Nanobody variants against the molybdopterin synthase sulfur carrier subunit

The target was the molybdopterin synthase sulfur carrier subunit.

Target sequence: MVPRCQVEILYFAKSAEITGVRSETISVPQEIKALQLWNEIETRHPGLADVRNQVIFAVRQEYVELGDQLLLLHSGDEIAIIPPISGG

Starting nanobody, numbered sequentially along the chain: EVQLLESGGGEVQPGGSLRLSCAASGFTVSDSSMSWYRQAPGKQREWVSVIDVGGSIFYAESVKGRFTISRDNAKNTLYLQMSSLRAEDTAVYYCAKLEVDDLDHRRYWGQGTLVTVKP

Computed backbone of the complex, before any changes:
């Protein structure tokens, strides 16, 4: 059984509008694929599906592609959901 | 300006209890994600507990069942009730506030309060 940890999701700009919060803490496995982590977050906030192909996903301030990358997480880690800034 | 002032630290025997307080000014505690961290001598600062904006509460595995985070909105104060204290709980404890803007985030810290668990 993979131990779980508590990570902090940061929702920037449009992501915060979609979710209604700027941050939240969730419990996830310490070892989890990047796409699986996104799916956990999207399950909690289905509206994020609308921006999935547009956002930058960052773990501990490093960009991560949503895919089969295995992440090693620690409690207190920050996960950022960063949409692009619209051209104005 | 955001200010956080921890208090309540001191010396205690193993198995003892302490309640830490974090008096906040410049913002409303219930509107923010509020956390406790600690730093033991020679170690990196580690996350201990959080009460998030929605009121959900989480603990590090090492303190679960022994520590309780809470807040008093009337006093704008965050608390950490520590019980069943062990030598490995000796650390400086910090209160922290997370602020997330559209493009950036920042964590504000108090100056810390020392907890010493003497054998």
């Amino acid at each position: 059984m993979v131990p779980r940890c508590q990570v902090e999701i940061l929702y920037f700009a449009k992501s915060a509008e979609i979710t209604g919060v700027r941050s939240e803490t969730i419990s996830v496995p310490q070892e989890i694929k990047a796409l699986q982590l996104w799916n956990e977050i999207e399950t909690r906030h289905p509206g994020l599906a609308d921006v999935r192909n547009q956002v930058i996903f960052a773990v501990r301030q490093e960009y991560v592609e949503l895919g089969d990358q295995l992440l090693l997480l620690h409690s207190g880690d920050e996960i950022a959901i960063i949409p692009p800034i619209s051209g104005g | 300006e955001v200010q956080l002032l921890e208090s309540g630290g001191g010396e205690v025997q193993p198995g003892g209890s302490l309640r830490l307080s974090c008096a906040a000014s410049g913002f409303t505690v219930s509107d923010s994600s509020m956390s406790w961290y600690r730093q033991a001598p020679g170690k990196q600062r580690e996350w201990v507990s959080v009460i998030d904006v929605g009121g959900s509460i989480f603990y590090a595995e090492s303190v679960k069942g022994r520590f309780t985070i809470s807040r008093d909105n009337a006093k704008n104060t965050l608390y950490l009730q520590m019980s069943s204290l062990r030598a490995e709980d000796t650390a400086v404890y910090y209160c922290a506030k997370l602020e997330v803007d559209d493009l950036d985030h920042r964590r504000y810290w108090g100056q810390g309060t020392l907890v010493t668990v003497k054998p």

All structures and effects on binding were computed, not measured.

The first candidate, D101T+L103Y+D104R, altered the binder's CDR3 loop. Leu103 rested against target Ile85, while Asp101 grazed target Phe12 and Arg22, and Asp104 grazed Phe12. The candidate ranked higher, and all three mutations were carried forward. Thr101 and Arg104 remained peripheral, and Tyr103 gave up Ile85 for a glancing contact with Phe12. The loop had become less acidic, but the contacts did not explain the gain.

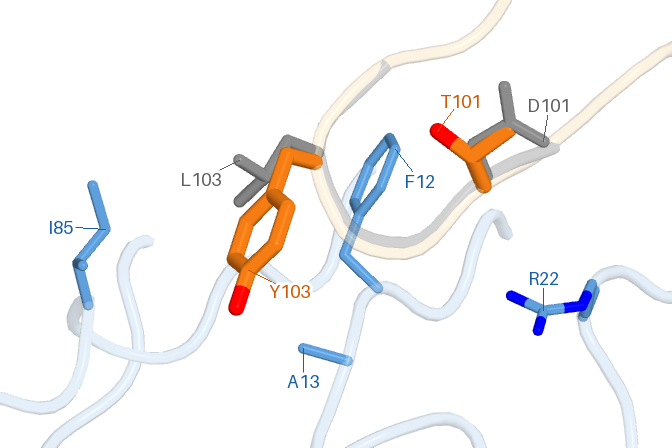
L103Y and D101T near target Phe12, Arg22 and Ile85, with old side chains in gray, new ones in orange and target residues in blue. Throughout, dashed lines are the polar contacts of just the one model drawn; the text goes by what most predictions agree on, which may be fewer bonds.

V100F enlarged a CDR3 valine that packed against target Phe12 and Arg22. This was a far poorer predicted binder than the best design so far. It could not be placed reliably on the target, suggesting that a phenyl ring was too large for the space the valine filled.

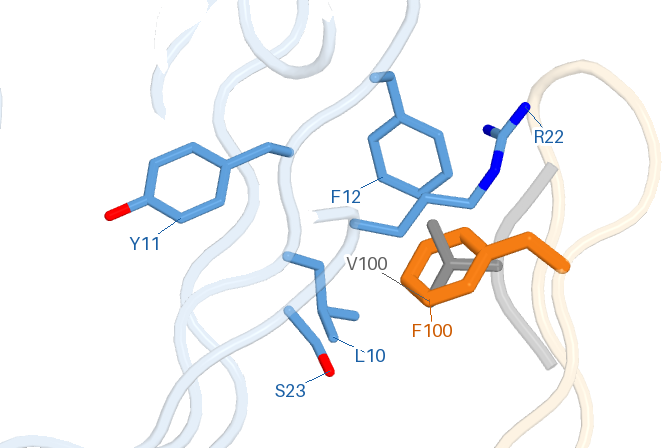
V100F with target Leu10, Phe12 and Arg22.

L98F replaced the CDR3 leucine lying against Glu8 and Leu10 on a target strand. The candidate ranked far lower and yielded no dependable complex. Both side chains are hydrophobic, so the size or rigidity of the ring was the likelier problem.

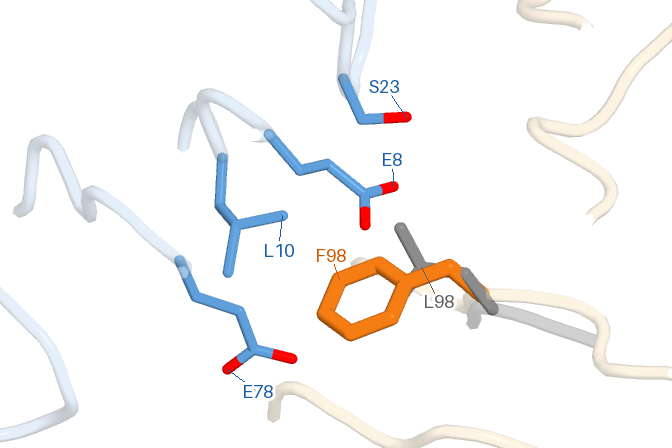
L98F with target Glu8, Leu10 and Glu78.

S33F+L98M+Y103D changed CDR1 Ser33, which hydrogen-bonded to target Glu8, together with Leu98, on Glu8 and Leu10, and Tyr103, at the edge of Phe12. The combination was predicted to bind much more weakly, and its position on the target was uncertain. Phenylalanine cannot replace the serine's hydrogen bond, which may have contributed, although no mutation was isolated.

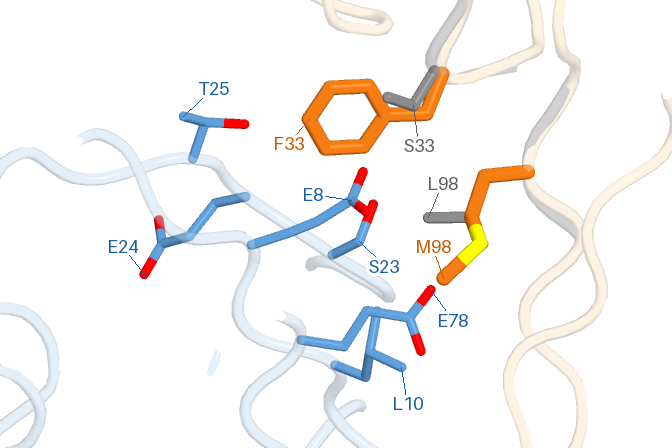
S33F and L98M laid onto the earlier design's pose, near target Glu8, Leu10 and Thr25.

F58Q+L98Q put glutamine in place of CDR2 Phe58, which covered target Gln6 and Thr25, and of Leu98, which met Glu8 and Leu10. The pair was expected to hurt binding severely. No convincing arrangement emerged, possibly because flexible polar side chains made poor substitutes for hydrophobic packing on the target's strands.

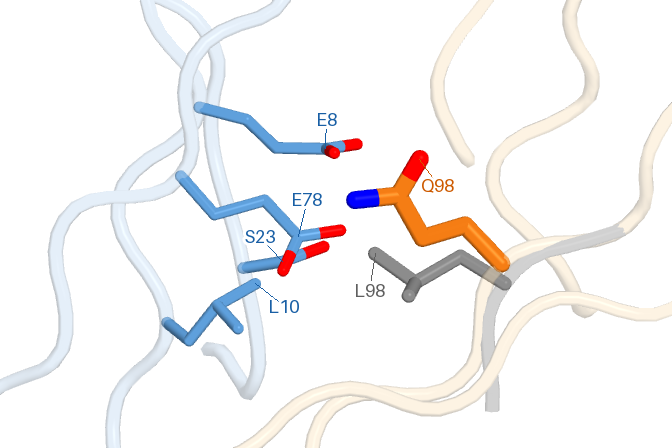
L98Q superimposed on the earlier pose, beside target Glu8 and Leu10.

V50L lengthened the CDR2 side chain in contact with target Thr25. It ranked far below the best design so far, with no well-defined binding mode. Leucine adds only one carbon and moves the branch point outward, so the result suggested a close steric fit.

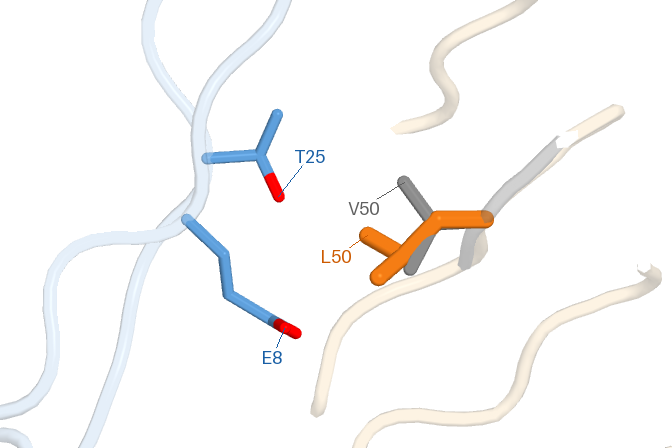
V50L overlaid on the earlier pose, with target Glu8 and Thr25.

L98H placed an imidazole ring where the binder's leucine met target Glu8 and Leu10. Predicted binding was much weaker, and new contacts could not be assigned. Histidine can in principle hydrogen-bond to glutamate, but the site appeared to prefer the shape and nonpolar character of leucine.

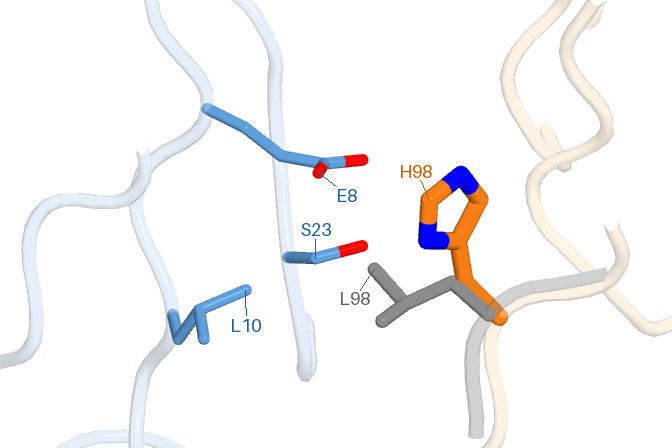
L98H laid onto the earlier pose, near target Glu8, Leu10 and Ser23.

S33N+V100Y+R104L replaced the serine bonded to target Glu8, the valine against Phe12 and Arg22, and the arginine that brushed Phe12. The candidate was a much poorer predicted binder and had no reliable orientation. Crowding by Tyr100 would agree with the V100F result, though the other mutations could also have mattered.

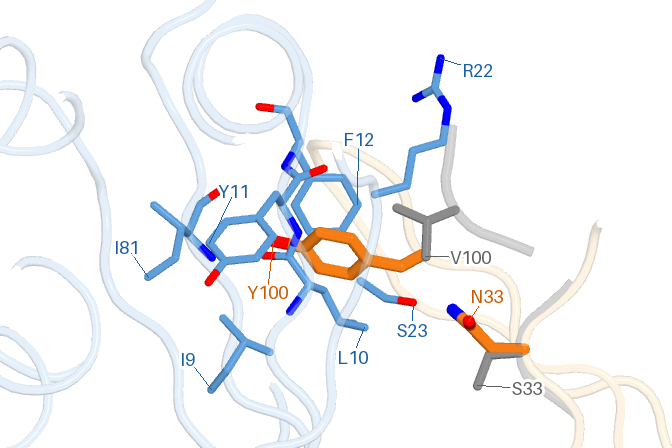
V100Y and S33N on the earlier pose, with target Leu10, Phe12 and Arg22.

D52S+H105N involved two binder loops. CDR2 Asp52 hydrogen-bonded to the backbone of target Thr25 while lying near the like charge of Glu8, and CDR3 His105 lay on target Leu10 and Phe12 and hydrogen-bonded to Glu78. The candidate ranked far lower, and its interface was unresolved. Any relief of charge repulsion may have been outweighed by the shorter side chains failing to reach their partners.

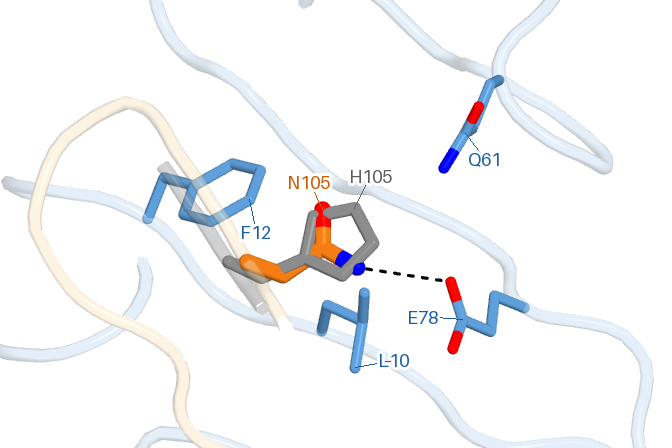
H105N with target Leu10, Phe12 and Glu78.

Y59D+V100Y changed CDR2 Tyr59, in marginal contact with target Gln6, and Val100, seated against Phe12 and Arg22. It was predicted to bind far more weakly and gave no trustworthy complex. An aromatic residue at position 100 was again a plausible cause, while the effect of Asp59 could not be separated.

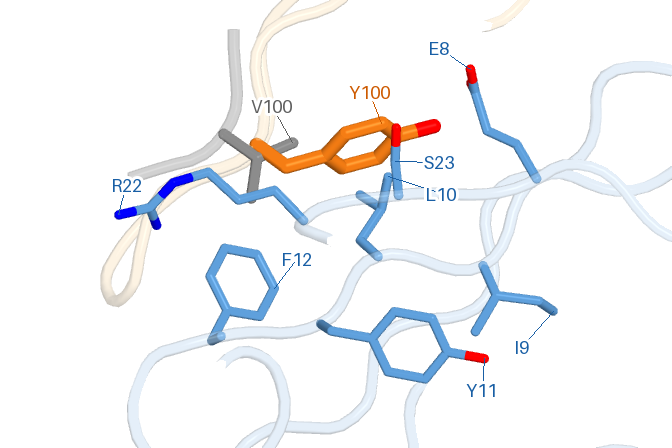
V100Y superimposed on the earlier pose, among target Leu10, Phe12 and Arg22.

I57T exchanged a CDR2 isoleucine that made no persistent contact with the target. The candidate was a better predicted binder and became the best design so far. Thr57 had no steady target partner either, so direct contacts did not account for the result. An indirect effect on the loop bearing Asp52 and Phe58 was possible.

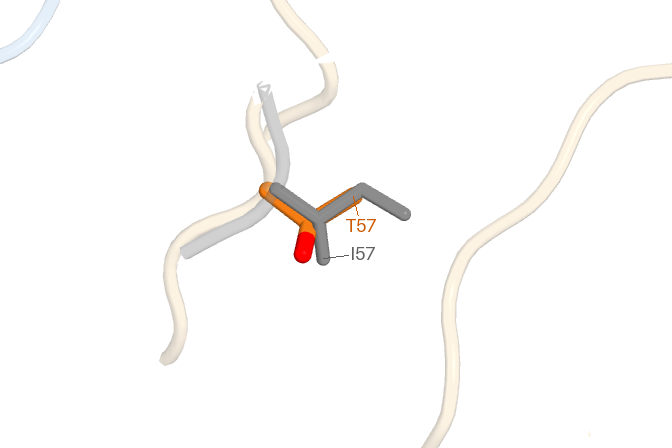
I57T, with no target residue close enough to be drawn.

S33Y+D102Y introduced tyrosines at Ser33, the partner of target Glu8, and at CDR3 Asp102. The aspartate lay against target Ala13, shared a backbone-to-backbone hydrogen bond with it and formed a salt bridge with Arg22. These mutations were expected to hurt binding greatly. The complex could not be modelled with confidence, and either added bulk or removal of the charge facing Arg22 could have been responsible.

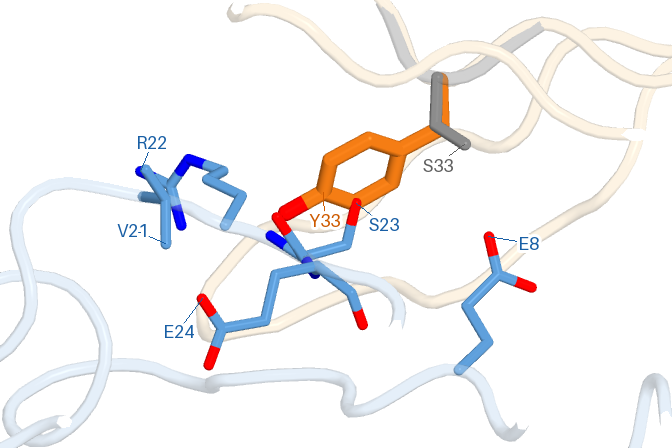
S33Y overlaid on the earlier pose, near target Glu8, Arg22 and Ser23.

S33N+D52K+R107F altered three polar binder residues. Ser33 bonded to target Glu8, and CDR3 Arg107 formed salt bridges with Glu8 and Glu78. In the best design so far, Asp52 packed against target Glu24 and hydrogen-bonded to Thr25, including its backbone. The candidate ranked far lower, without a credible bound structure. Removing so much of the polar network probably mattered, since phenylalanine cannot pair with glutamates and a lysine side chain cannot accept hydrogen bonds as aspartate does.

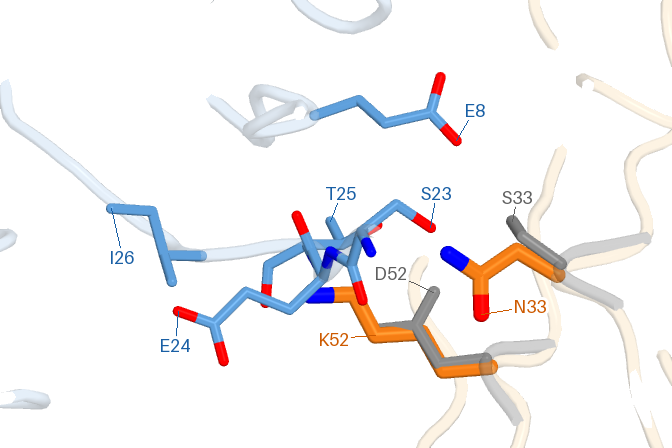
D52K and S33N on the earlier pose, with target Glu8, Glu24 and Thr25.

D102G+Y103F+H105F changed the aspartate engaging target Ala13 and Arg22, the tyrosine skimming Phe12, and the histidine spanning Leu10, Phe12 and Glu78. This was a far poorer predicted binder. Gly102 only brushed Phe12 and Ala13, and Phe103 stayed peripheral. Phe105 packed against all of the histidine's partners but offered Glu78 no hydrogen bond. The lost polar interactions at positions 102 and 105 were the likely cause, in unknown proportion.

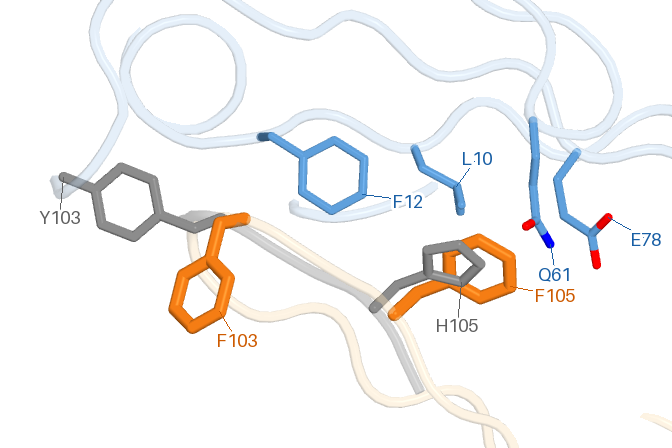
H105F and Y103F with target Leu10, Phe12 and Glu78.

L98K put a positive charge in place of the binder's leucine, which at this stage packed against target Glu8. The mutation was expected to hurt binding badly, and no clear docking geometry was found. As with histidine, a possible interaction with the glutamate apparently did not make up for the fit of leucine.

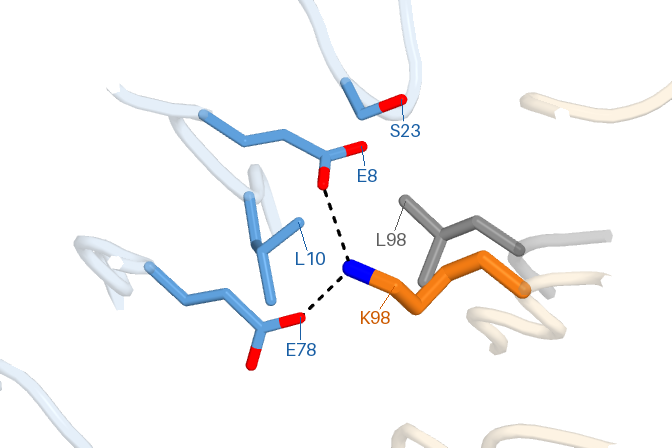
L98K with target Glu8, Leu10 and Glu78.

S33H replaced only the CDR1 serine that hydrogen-bonded to target Glu8. The candidate ranked far lower. His33 kept a hydrogen bond to Glu8 and also packed against it, and binder Trp47 gained a hydrogen bond to the same residue, but Leu98 lost its packing there. The larger side chain may have disturbed the arrangement around Glu8 at a cost that the added contacts did not repay.

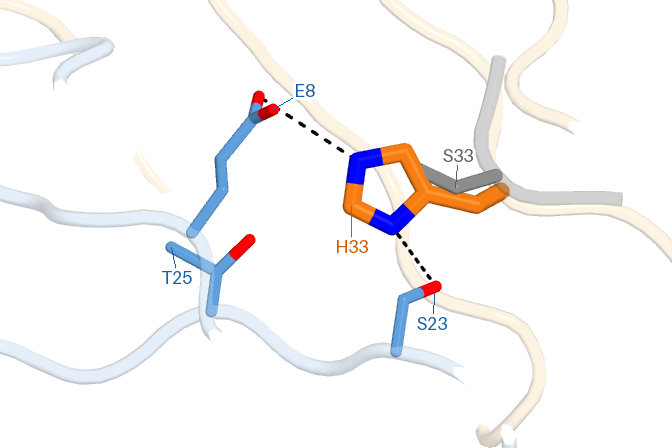
S33H with target Glu8, Ser23 and Thr25.

Y59W+H105K changed Tyr59, which lightly touched target Gln6, and His105, which covered Leu10 and Phe12 and hydrogen-bonded to Glu78. The candidate was predicted to bind more tightly, and both mutations were kept. Trp59 remained marginal, whereas Lys105 preserved the packing and formed a salt bridge with Glu78. Binder Val100 also gained contact with target Leu10. Lysine plausibly suited the site by laying its aliphatic chain over the hydrophobic residues and presenting its charge to the glutamate, although its share of the gain was not isolated.

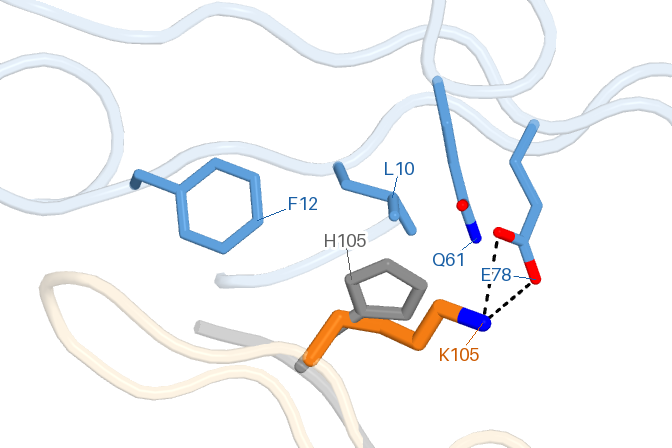
H105K with target Leu10, Phe12 and Glu78.

The best design overall carried I57T+Y59W+D101T+L103Y+D104R+H105K and ranked far higher than the start, with a confidently predicted interface.

Final sequence: EVQLLESGGGEVQPGGSLRLSCAASGFTVSDSSMSWYRQAPGKQREWVSVIDVGGSTFWAESVKGRFTISRDNAKNTLYLQMSSLRAEDTAVYYCAKLEVTDYRKRRYWGQGTLVTVKP

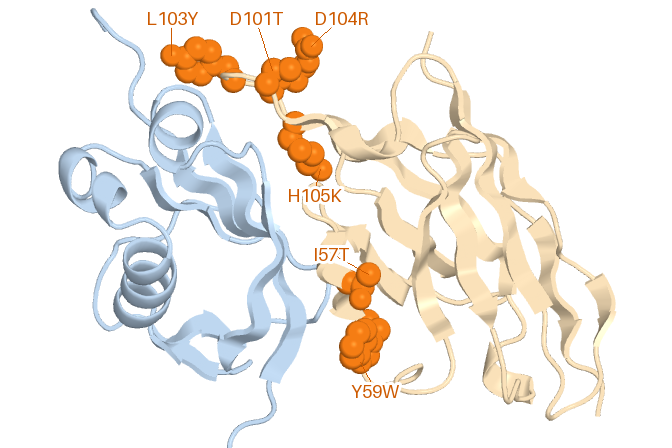
The whole final complex, with the target in pale blue, the binder in pale orange and side chains that differ from the start as orange spheres.

Taken together, the predictions favored a CDR3 that combined compact packing with complementary charges. Val100 fitted against target Leu10, Phe12 and Arg22 and made a backbone hydrogen bond to Arg22. Acidic Asp102 paired with Arg22 and bonded backbone to backbone with Ala13, while basic Lys105 and Arg107 engaged Glu78, with Arg107 also reaching Glu8. Elsewhere on the binder, framework Trp47 covered target Gln6, Ser75 and Gly76, and a small hydrophobic Val50, a hydrogen-bonding Asp52 and an aromatic Phe58 surrounded Thr25. Support for positions 52, 58, 102, 105 and 107 came only from contacts and combined mutations, and Trp47 was never varied.

The predictions also favored keeping serine at binder position 33 and leucine at 98, although neither was among the main contacts of the final complex. They disfavored rings at 33, 98 and 100, lysine at 98, leucine at 50, and combinations that removed the partners of target Glu8, Arg22 or Glu78. Substitutions were accommodated mainly at the periphery, at binder positions 57, 59, 101, 103 and 104.